Target, an AraC effector-binding domain-containing protein from Paenibacillaceae: MSNVSPSAEPAVVAKPAFTIIGVTFTANLVEIMEQKLGKKAYETVLNRKQEIVSRLSDDVYLVQVYPYKPGFNAQVDAFTQYIGYVVTEETAPPEGMAVRSFPERQYVKVTHYGLESELSRTYDLVYGKWMRENGRHPDSFDFEIWDERYKPEQPDNEIDLYVALANSAEES

Starting design, a 64-residue minibinder: MDDDDLTDEELRELIEEMREELDEQQEKADRFLERGEDSPDAIYRARSIILSAIKRFLRSFRLA

Computed backbone of the complex, before any changes:
Amino acid sequence: MSNVSPSAEPAVVAKPAFTIIGVTFTANLVEIMEQKLGKKAYETVLNRKQEIVSRLSDDVYLVQVYPYKPGFNAQVDAFTQYIGYVVTEETAPPEGMAVRSFPERQYVKVTHYGLESELSRTYDLVYGKWMRENGRHPDSFDFEIWDERYKPEQPDNEIDLYVALANSAEES
Amino acid sequence: MDDDDLTDEELRELIEEMREELDEQQEKADRFLERGEDSPDAIYRARSIILSAIKRFLRSFRLA
């Protein structure tokens, strides 16, 4: 009898600070879909990968940064995406790209197994169920790491998700 | 044509579906906030509902 779910059990992990060089945009969800901003950014960062000489790996990081705002409505409120590569240090990016550093933080890490089209269920597990059950709250950003396991149209696809945690109640 | 691109009609339909889903999730979040009297916990739970809904559409078509 298997006890493995479609997604690995979410776990709290610490991850050191890191810096990304890549493409960024800030837009609401309607603009992103109408203008294909995510697809264009991804294609750009892949096509211009060799310009990012300080890469620590070939893994692609997709980062979402959300404004703190009660009543946030993605149809009209903008949020920011970064898609790029982790680099050794914060340096001037190539023209048309950005550099962004993220702090050392605790995250809920979960590995998604299966098609990319099923990914929302894994996010629901973290944001909807895990956060409530553990008395924890999300911070303002999350990210995915697309490494050699990234095969979005295949059932053996694996994507590591990291949802940043707000400061824990342990500190208060 | 077959390179991940949606037709104009398919894109319009997807955006309409997204608006309906986000409206439903926003109503759910708003009702939760009203019952929680703007407590910090209720605010974070409402936020999680919205963020989860966004992921459905942001990720449906490889950053469509």
């Amino acid at each position: 009898m298997s006890n493995v779910s479609p997604s690995a059990e979410p776990a709290v992990v610490a991850k050191p600070a890191f810096t990304i060089i890549g493409v960024t945009f800030t837009a609401n969800l309607v603009e992103i879909m109408e203008q294909k901003l995510g697809k264009k950014a991804y294609e750009t960062v892949l096509n211009r990968k060799q310009e990012i000489v300080s890469r620590l790996s070939d893994d692609v990081y997709l980062v979402q940064v959300y404004p703190y705002k009660p009543g946030f409505n993605a149809q009209v409120d903008a949020f920011t995406q970064y898609i790029g590569y982790v680099v050794t240090e914060e340096t001037a990016p190539p023209e048309g790209m950005a550099v962004r550093s993220f702090p050392e933080r605790q995250y809920v890490k979960v590995t998604h197994y299966g098609l990319e089209s099923e990914l929302s269920r894994t996010y629901d597990l973290v944001y909807g169920k895990w956060m409530r059950e553990n008395g924890r709250h999300p911070d303002s950003f999350d990210f995915e790491i697309w490494d050699e396991r990234y095969k979005p149209e295949q059932p053996d696809n694996e994507i590591d998700l990291y949802v940043a945690l707000a400061n824990s109640a342990e500190e208060s | 044509m077959d390179d991940d691109d949606l037709t104009d009609e398919e894109l319009r339909e997807l955006i309409e579906e997204m608006r309906e889903e986000l409206d439903e999730q926003q109503e759910k979040a708003d009702r939760f906030l009203e019952r929680g009297e703007d407590s910090p916990d209720a605010i974070y739970r409402a936020r999680s509902i919205i963020l989860s809904a966004i992921k459905r559409f942001l990720r449906s078509f490889r950053l469509a």

The site combines a helical patch on the target (L29, V30, M33 and E34), a loop carrying F72 and Q75, and a surface where Y66, Y123 and Y127 lie among the acidic E116, D124 and D142. The binder's first helix lies along the helical patch and reaches Q75. Its second helix spans the aromatic and acidic residues, and flexible segments extend from both ends of the chain. Every structure and every effect on binding described here comes from computation, with no experiment behind it.

The first variant combines R62->G and L63->F in the binder's C-terminal tail, and is predicted to have no real effect on binding. R62 rests on the target's P152, whereas G62 makes a backbone hydrogen bond with the target's K39. Position 63 leaves the target's Y42, and its new ring settles among G38, L62, Q81, I83 and W146. This largely nonpolar pocket suits phenylalanine, but the pair seems only to trade one arrangement of the tail for another. The starting sequence remains the working design.

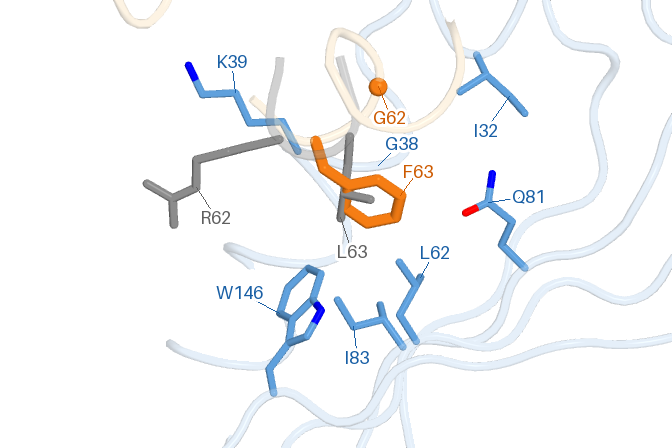
R62->G and L63->F near the target's G38, K39, L62, Q81, I83 and W146, with old side chains in gray, new ones in orange and target residues in blue. Throughout, dashed lines are the polar contacts of just the one model drawn; the description keeps to bonds found in a majority of the models.

If D5->G is engineered into the binder, the target is expected to find it an essentially unchanged partner. D5, in the N-terminal segment, forms salt bridges with the target's K36 and K39, while glycine makes no lasting contact. Exposed charge pairs on a flexible segment compete with water and often contribute little, which may be the case here. The mutation is not kept.

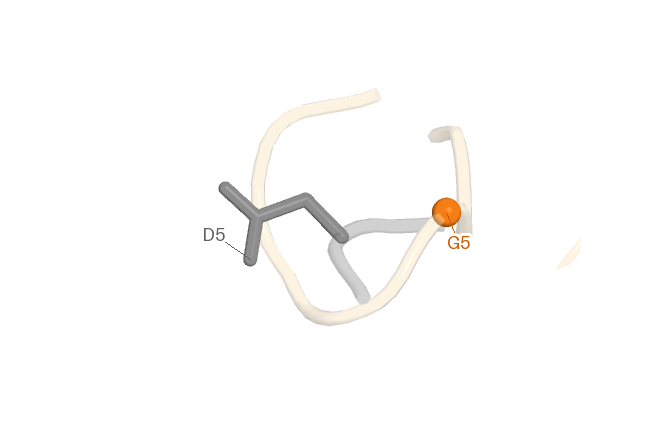
D5->G, with the old binder laid onto the new pose and no target residue close enough to be drawn.

The modeling suggests that R19->N with K55->E greatly loosens binding. In the working design, R19 on the first helix hydrogen-bonds to the target's Q75. K55 on the second helix hydrogen-bonds to the target's Y66, lies against Y123 and pairs with D142. The variant has no reliable bound structure to inspect. A glutamate facing D142 would replace attraction with repulsion, a plausible cause, although the loss of R19 may contribute too.

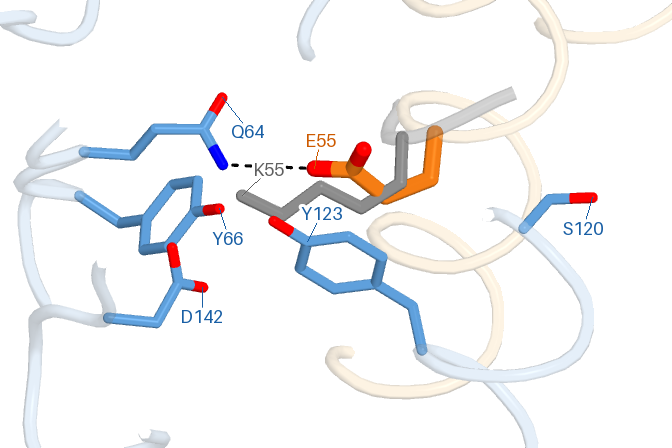
K55->E and the target's Q64, Y66, Y123 and D142.

Introducing M18->L and S48->M decreases predicted affinity. On the first helix, M18 reaches the target's L29, V30 and M33, but the shorter, branched leucine misses V30. On the second, M48 contacts the target's Y127 just as serine does, while nearby I54 shifts from the target's F72 to F79. Poorer coverage of the helical patch could explain the decline, though neither mutation is tested alone. Both are dropped.

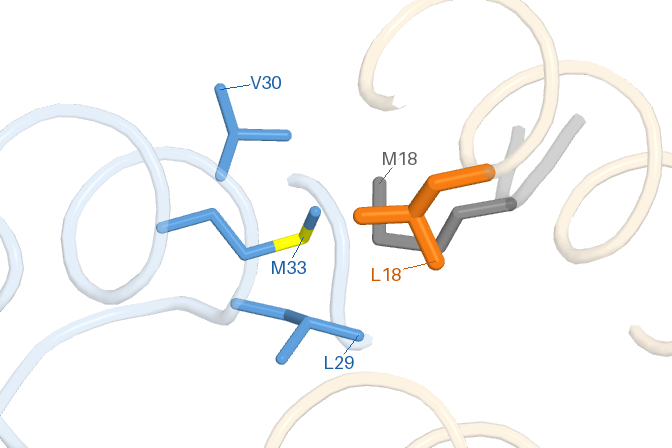
M18->L beside the target's L29, V30 and M33.

For the R62->N variant, computed affinity stays about level. The tail residue gives up the target's P152, touches G38 and forms the same backbone hydrogen bond with K39 that glycine does. Such a bond needs no particular side chain, and it may compensate for what arginine provides. The working design keeps R62.

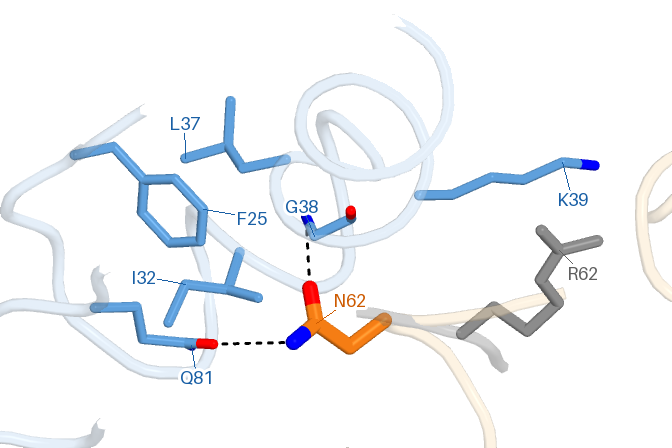
R62->N near the target's L37, G38 and K39, with the old binder laid onto the new pose.

R59->L renders the binder neither more nor less potent in the prediction. At the end of the second helix, R59 forms salt bridges with the target's E116 and E144 and lies against L119. Leucine cannot pair with acids, but still touches E116 and L119 and adds S117. Meanwhile the binder's R62 takes over the bridge to E144, so a neighbor may be covering for the missing charge. R59 stays.

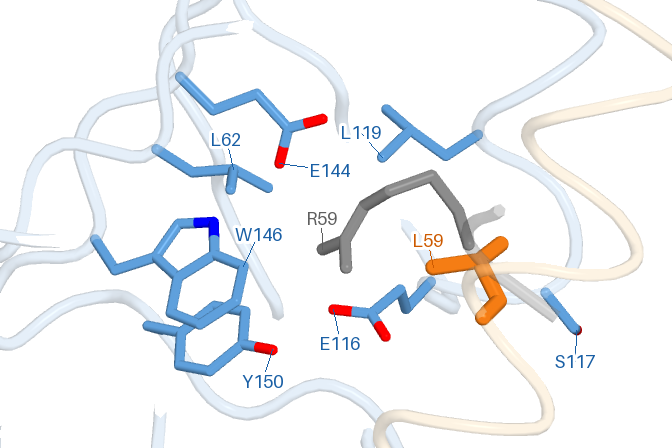
R59->L among the target's E116, S117, L119 and E144.

Q26->D is predicted to be strongly unfavorable. Q26, on the first helix, only grazes the target's F72 and N73, and the aspartate variant cannot be placed on the target with confidence. So light a contact does not explain so large a loss. Aspartate is shorter, charged and less favorable in a helix, and any of these properties might matter.

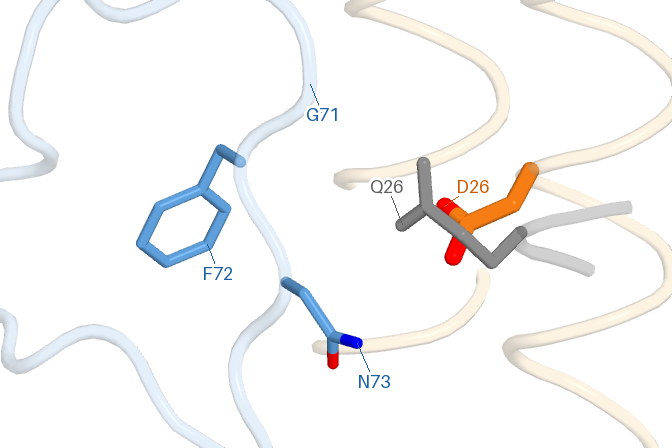
Q26->D beside the target's G71, F72 and N73.

With R19->D and Q26->E together, the target is expected to find the binder a much looser partner. Again no dependable complex emerges. The first mutation removes the arginine that bonds to the target's Q75, and the second puts an acid beside F72 and N73. Glutamate has the length of glutamine and favors helices, so negative charge is the feature shared by the two substitutions at position 26. That is only a clue, because R19 changes as well. The working design is still the starting sequence.

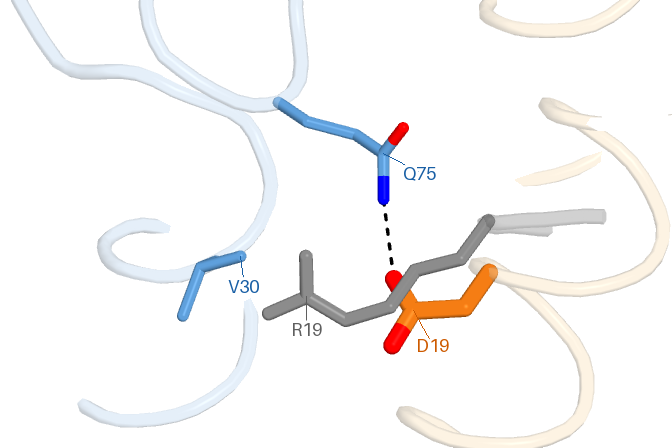
R19->D near the target's V30 and Q75.

The modeled complex suggests that L51->A leaves binding much as it is. L51, in the middle of the second helix, sits against the target's Y66 and Y127, and alanine retains only Y127. The binder's I54 picks up the contact with Y66, which may offset the lost bulk. With nothing gained, L51 is retained.

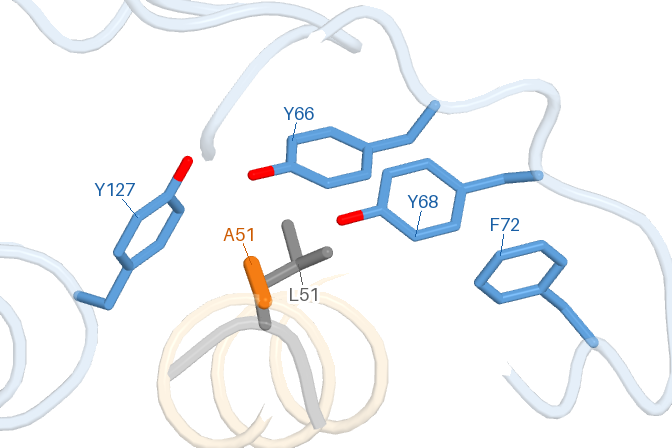
L51->A among the target's Y66, Y68, F72 and Y127.

Introducing D3->Y increases predicted affinity. D3, in the N-terminal segment, has no stable contact with the target. Tyrosine lies against the target's M33 and K36 and hydrogen-bonds to the backbone of M33. Its ring can cover methionine and the hydrocarbon stem of lysine while its hydroxyl serves a polar partner, which probably suits this exposed edge. The binder's R19 also gains contact with the target's V30 and a backbone hydrogen bond to Q75, although D5 loses its bridge to K39. This variant becomes the working design.

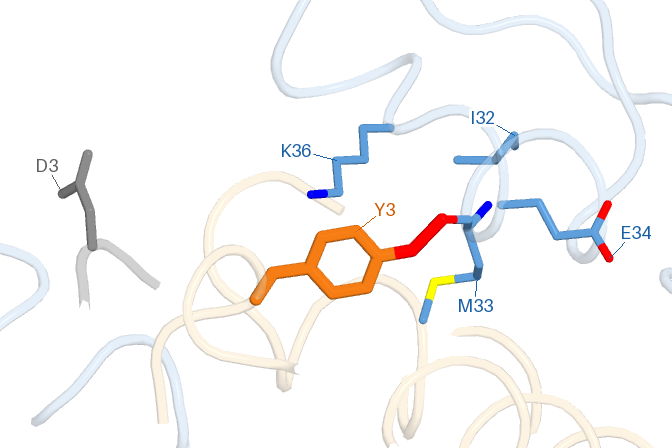
D3->Y by the target's M33, E34 and K36, with the old binder laid onto the new pose.

For the L11->Y variant, computed affinity rises relative to that design. L11, early in the first helix, scarcely reaches the target's M33 and E34. Y11 contacts M33 and K36 and takes over the hydrogen bond to the M33 backbone, leaving the binder's Y3 touching only M33. A tyrosine mounted on a helix may hold this spot more steadily than one on a loose segment. Farther along, the binder's Q26 gains a hydrogen bond to the backbone of the target's F72. Both tyrosines are carried forward.

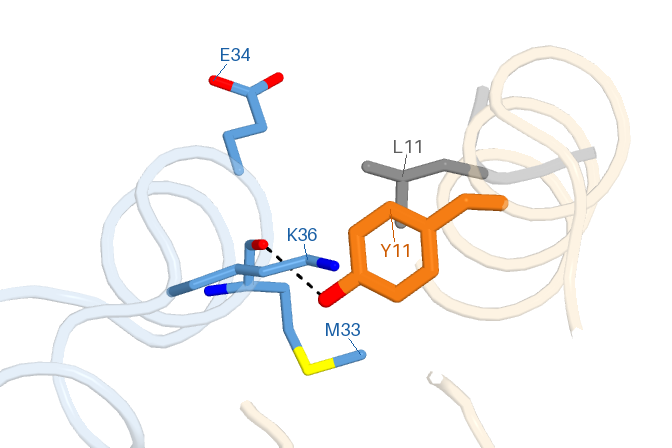
L11->Y beside the target's M33, E34 and K36.

L63->R renders the binder less potent in the prediction. In the current model, L63 only brushes the target's K36 and K39, while arginine forms a salt bridge with E153. The contacts do not account for the decline, and they show that a new charge pair is no guarantee of a better predicted complex. L63 stays.

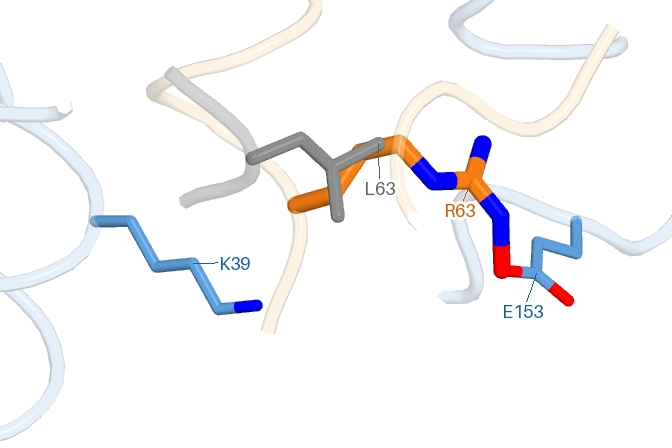
L63->R with the target's K39 and E153.

F57->L is computed to be highly unfavorable. F57, late in the second helix, lightly touches the target's L29 and M33. Leucine contacts L29 alone, and the binder's R19 loses its backbone hydrogen bond to Q75. These changes look small for such a penalty. One possibility is that the larger ring supports the packing between the binder's helices where they meet the target. F57 is retained.

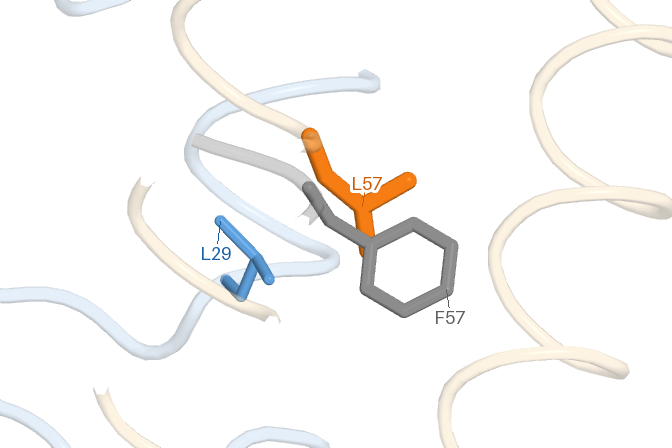
F57->L next to the target's L29.

If I15->Y and S60->N are built in, the target is expected to find the binder a far looser partner. I15, on the first helix, fits against the target's M33 and E34, whereas tyrosine contacts V30 instead, and the binder's R19 loses both its contact with V30 and its backbone bond to Q75. At the start of the tail, S60 hydrogen-bonds to the target's E116, and asparagine holds no contact. Crowding by the ring and loss of the serine bond are both plausible causes. Neither mutation is kept.

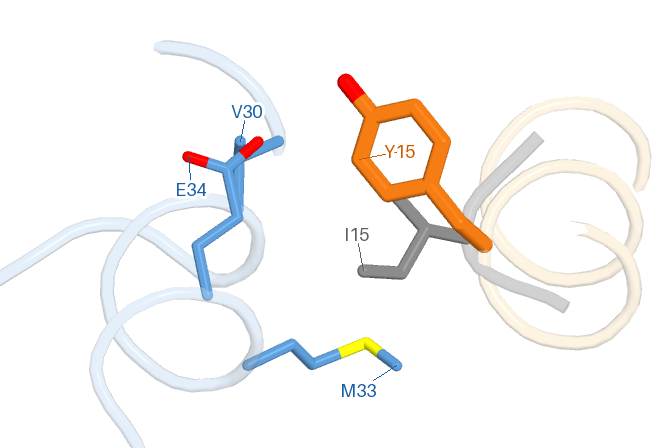
I15->Y near the target's V30, M33 and E34.

The modeled complex suggests that L22->M with S39->D tightens binding. M22, on the first helix, touches the target's L29 and Q75 just as leucine does. Position 39, in the loop between the helices, has no persistent target contact as either residue. The differences appear along the second helix, where D41 gains contact with the target's H137, S52 with Y127 and I54 with Y66, while I43 leaves Y68 and P70. Flexible methionine might let the helices settle differently, or aspartate might stabilize the start of the second helix, but their effects cannot be separated. Both join the working design.

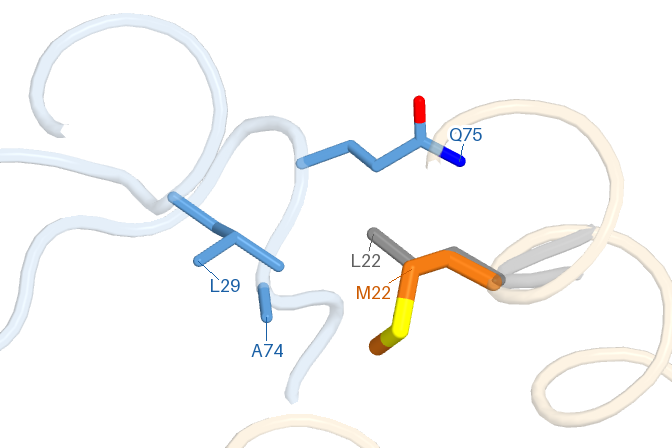
L22->M beside the target's L29, A74 and Q75.

Introducing R62->F and A64->D decreases predicted affinity. In the working design, R62 now lies against the target's Y42, W146, Y150 and P152, hydrogen-bonds to Y150 and bridges to E116 and E153. A64 makes backbone hydrogen bonds with the target's G38 and K39. F62 moves into the pocket lined by the target's F25, L62, I83 and W146, much of which the binder's F61 already covers in the working design, and D64 barely reaches K39. The pair appears to surrender a polar network for little new packing, and is dropped.

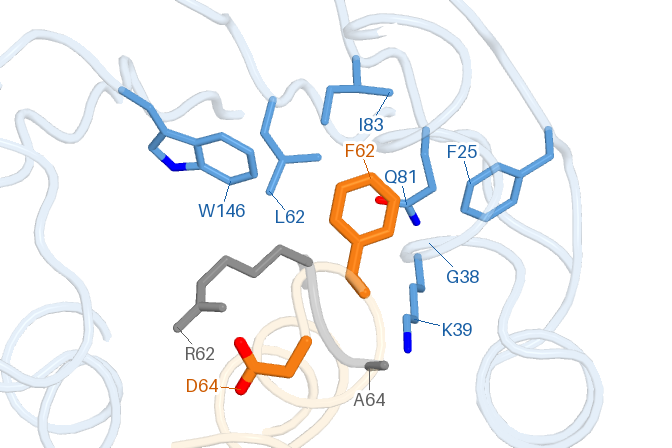
R62->F and A64->D near the target's F25, G38, K39, L62, I83 and W146.

The best design overall carries D3->Y, L11->Y, L22->M and S39->D. It has a confidently modeled interface and is predicted to bind far better than the starting design.

Final design: MDYDDLTDEEYRELIEEMREEMDEQQEKADRFLERGEDDPDAIYRARSIILSAIKRFLRSFRLA

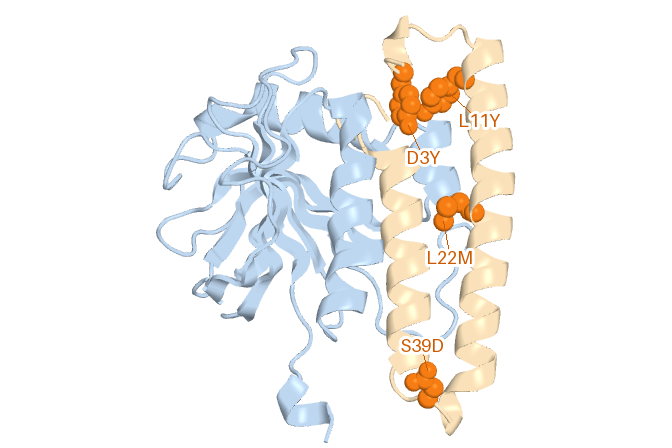
The final complex, with the target in pale blue, the binder in pale orange and side chains that differ from the start as orange spheres.

For this target, the predictions favor thorough nonpolar coverage of the helical patch around L29, V30 and M33. The binder supplies it with tyrosines at 3 and 11, isoleucine at 15, methionines at 18 and 22, phenylalanine at 57 and leucine at 58, and Y11 adds a hydrogen bond to the target's backbone. The target's loop from F72 to Q75 is met by polar R19, D23 and Q26 and by nonpolar I50 and I54. The binder's K55 supplies a positive charge opposite D142, S60 bonds to E116, and F61 fills the pocket by F25 and I83.

Binder positions 5, 51 and 59 tolerate the substitutions tried. Position 62 does so early on, but arginine is the preferred choice once the tail forms its polar network. The models argue against aspartate at 26, leucine at 57 and arginine at 63. With less certainty, because the mutations come in pairs, they also discourage replacing R19 or S60, reversing the charge at 55, enlarging I15 and shortening M18.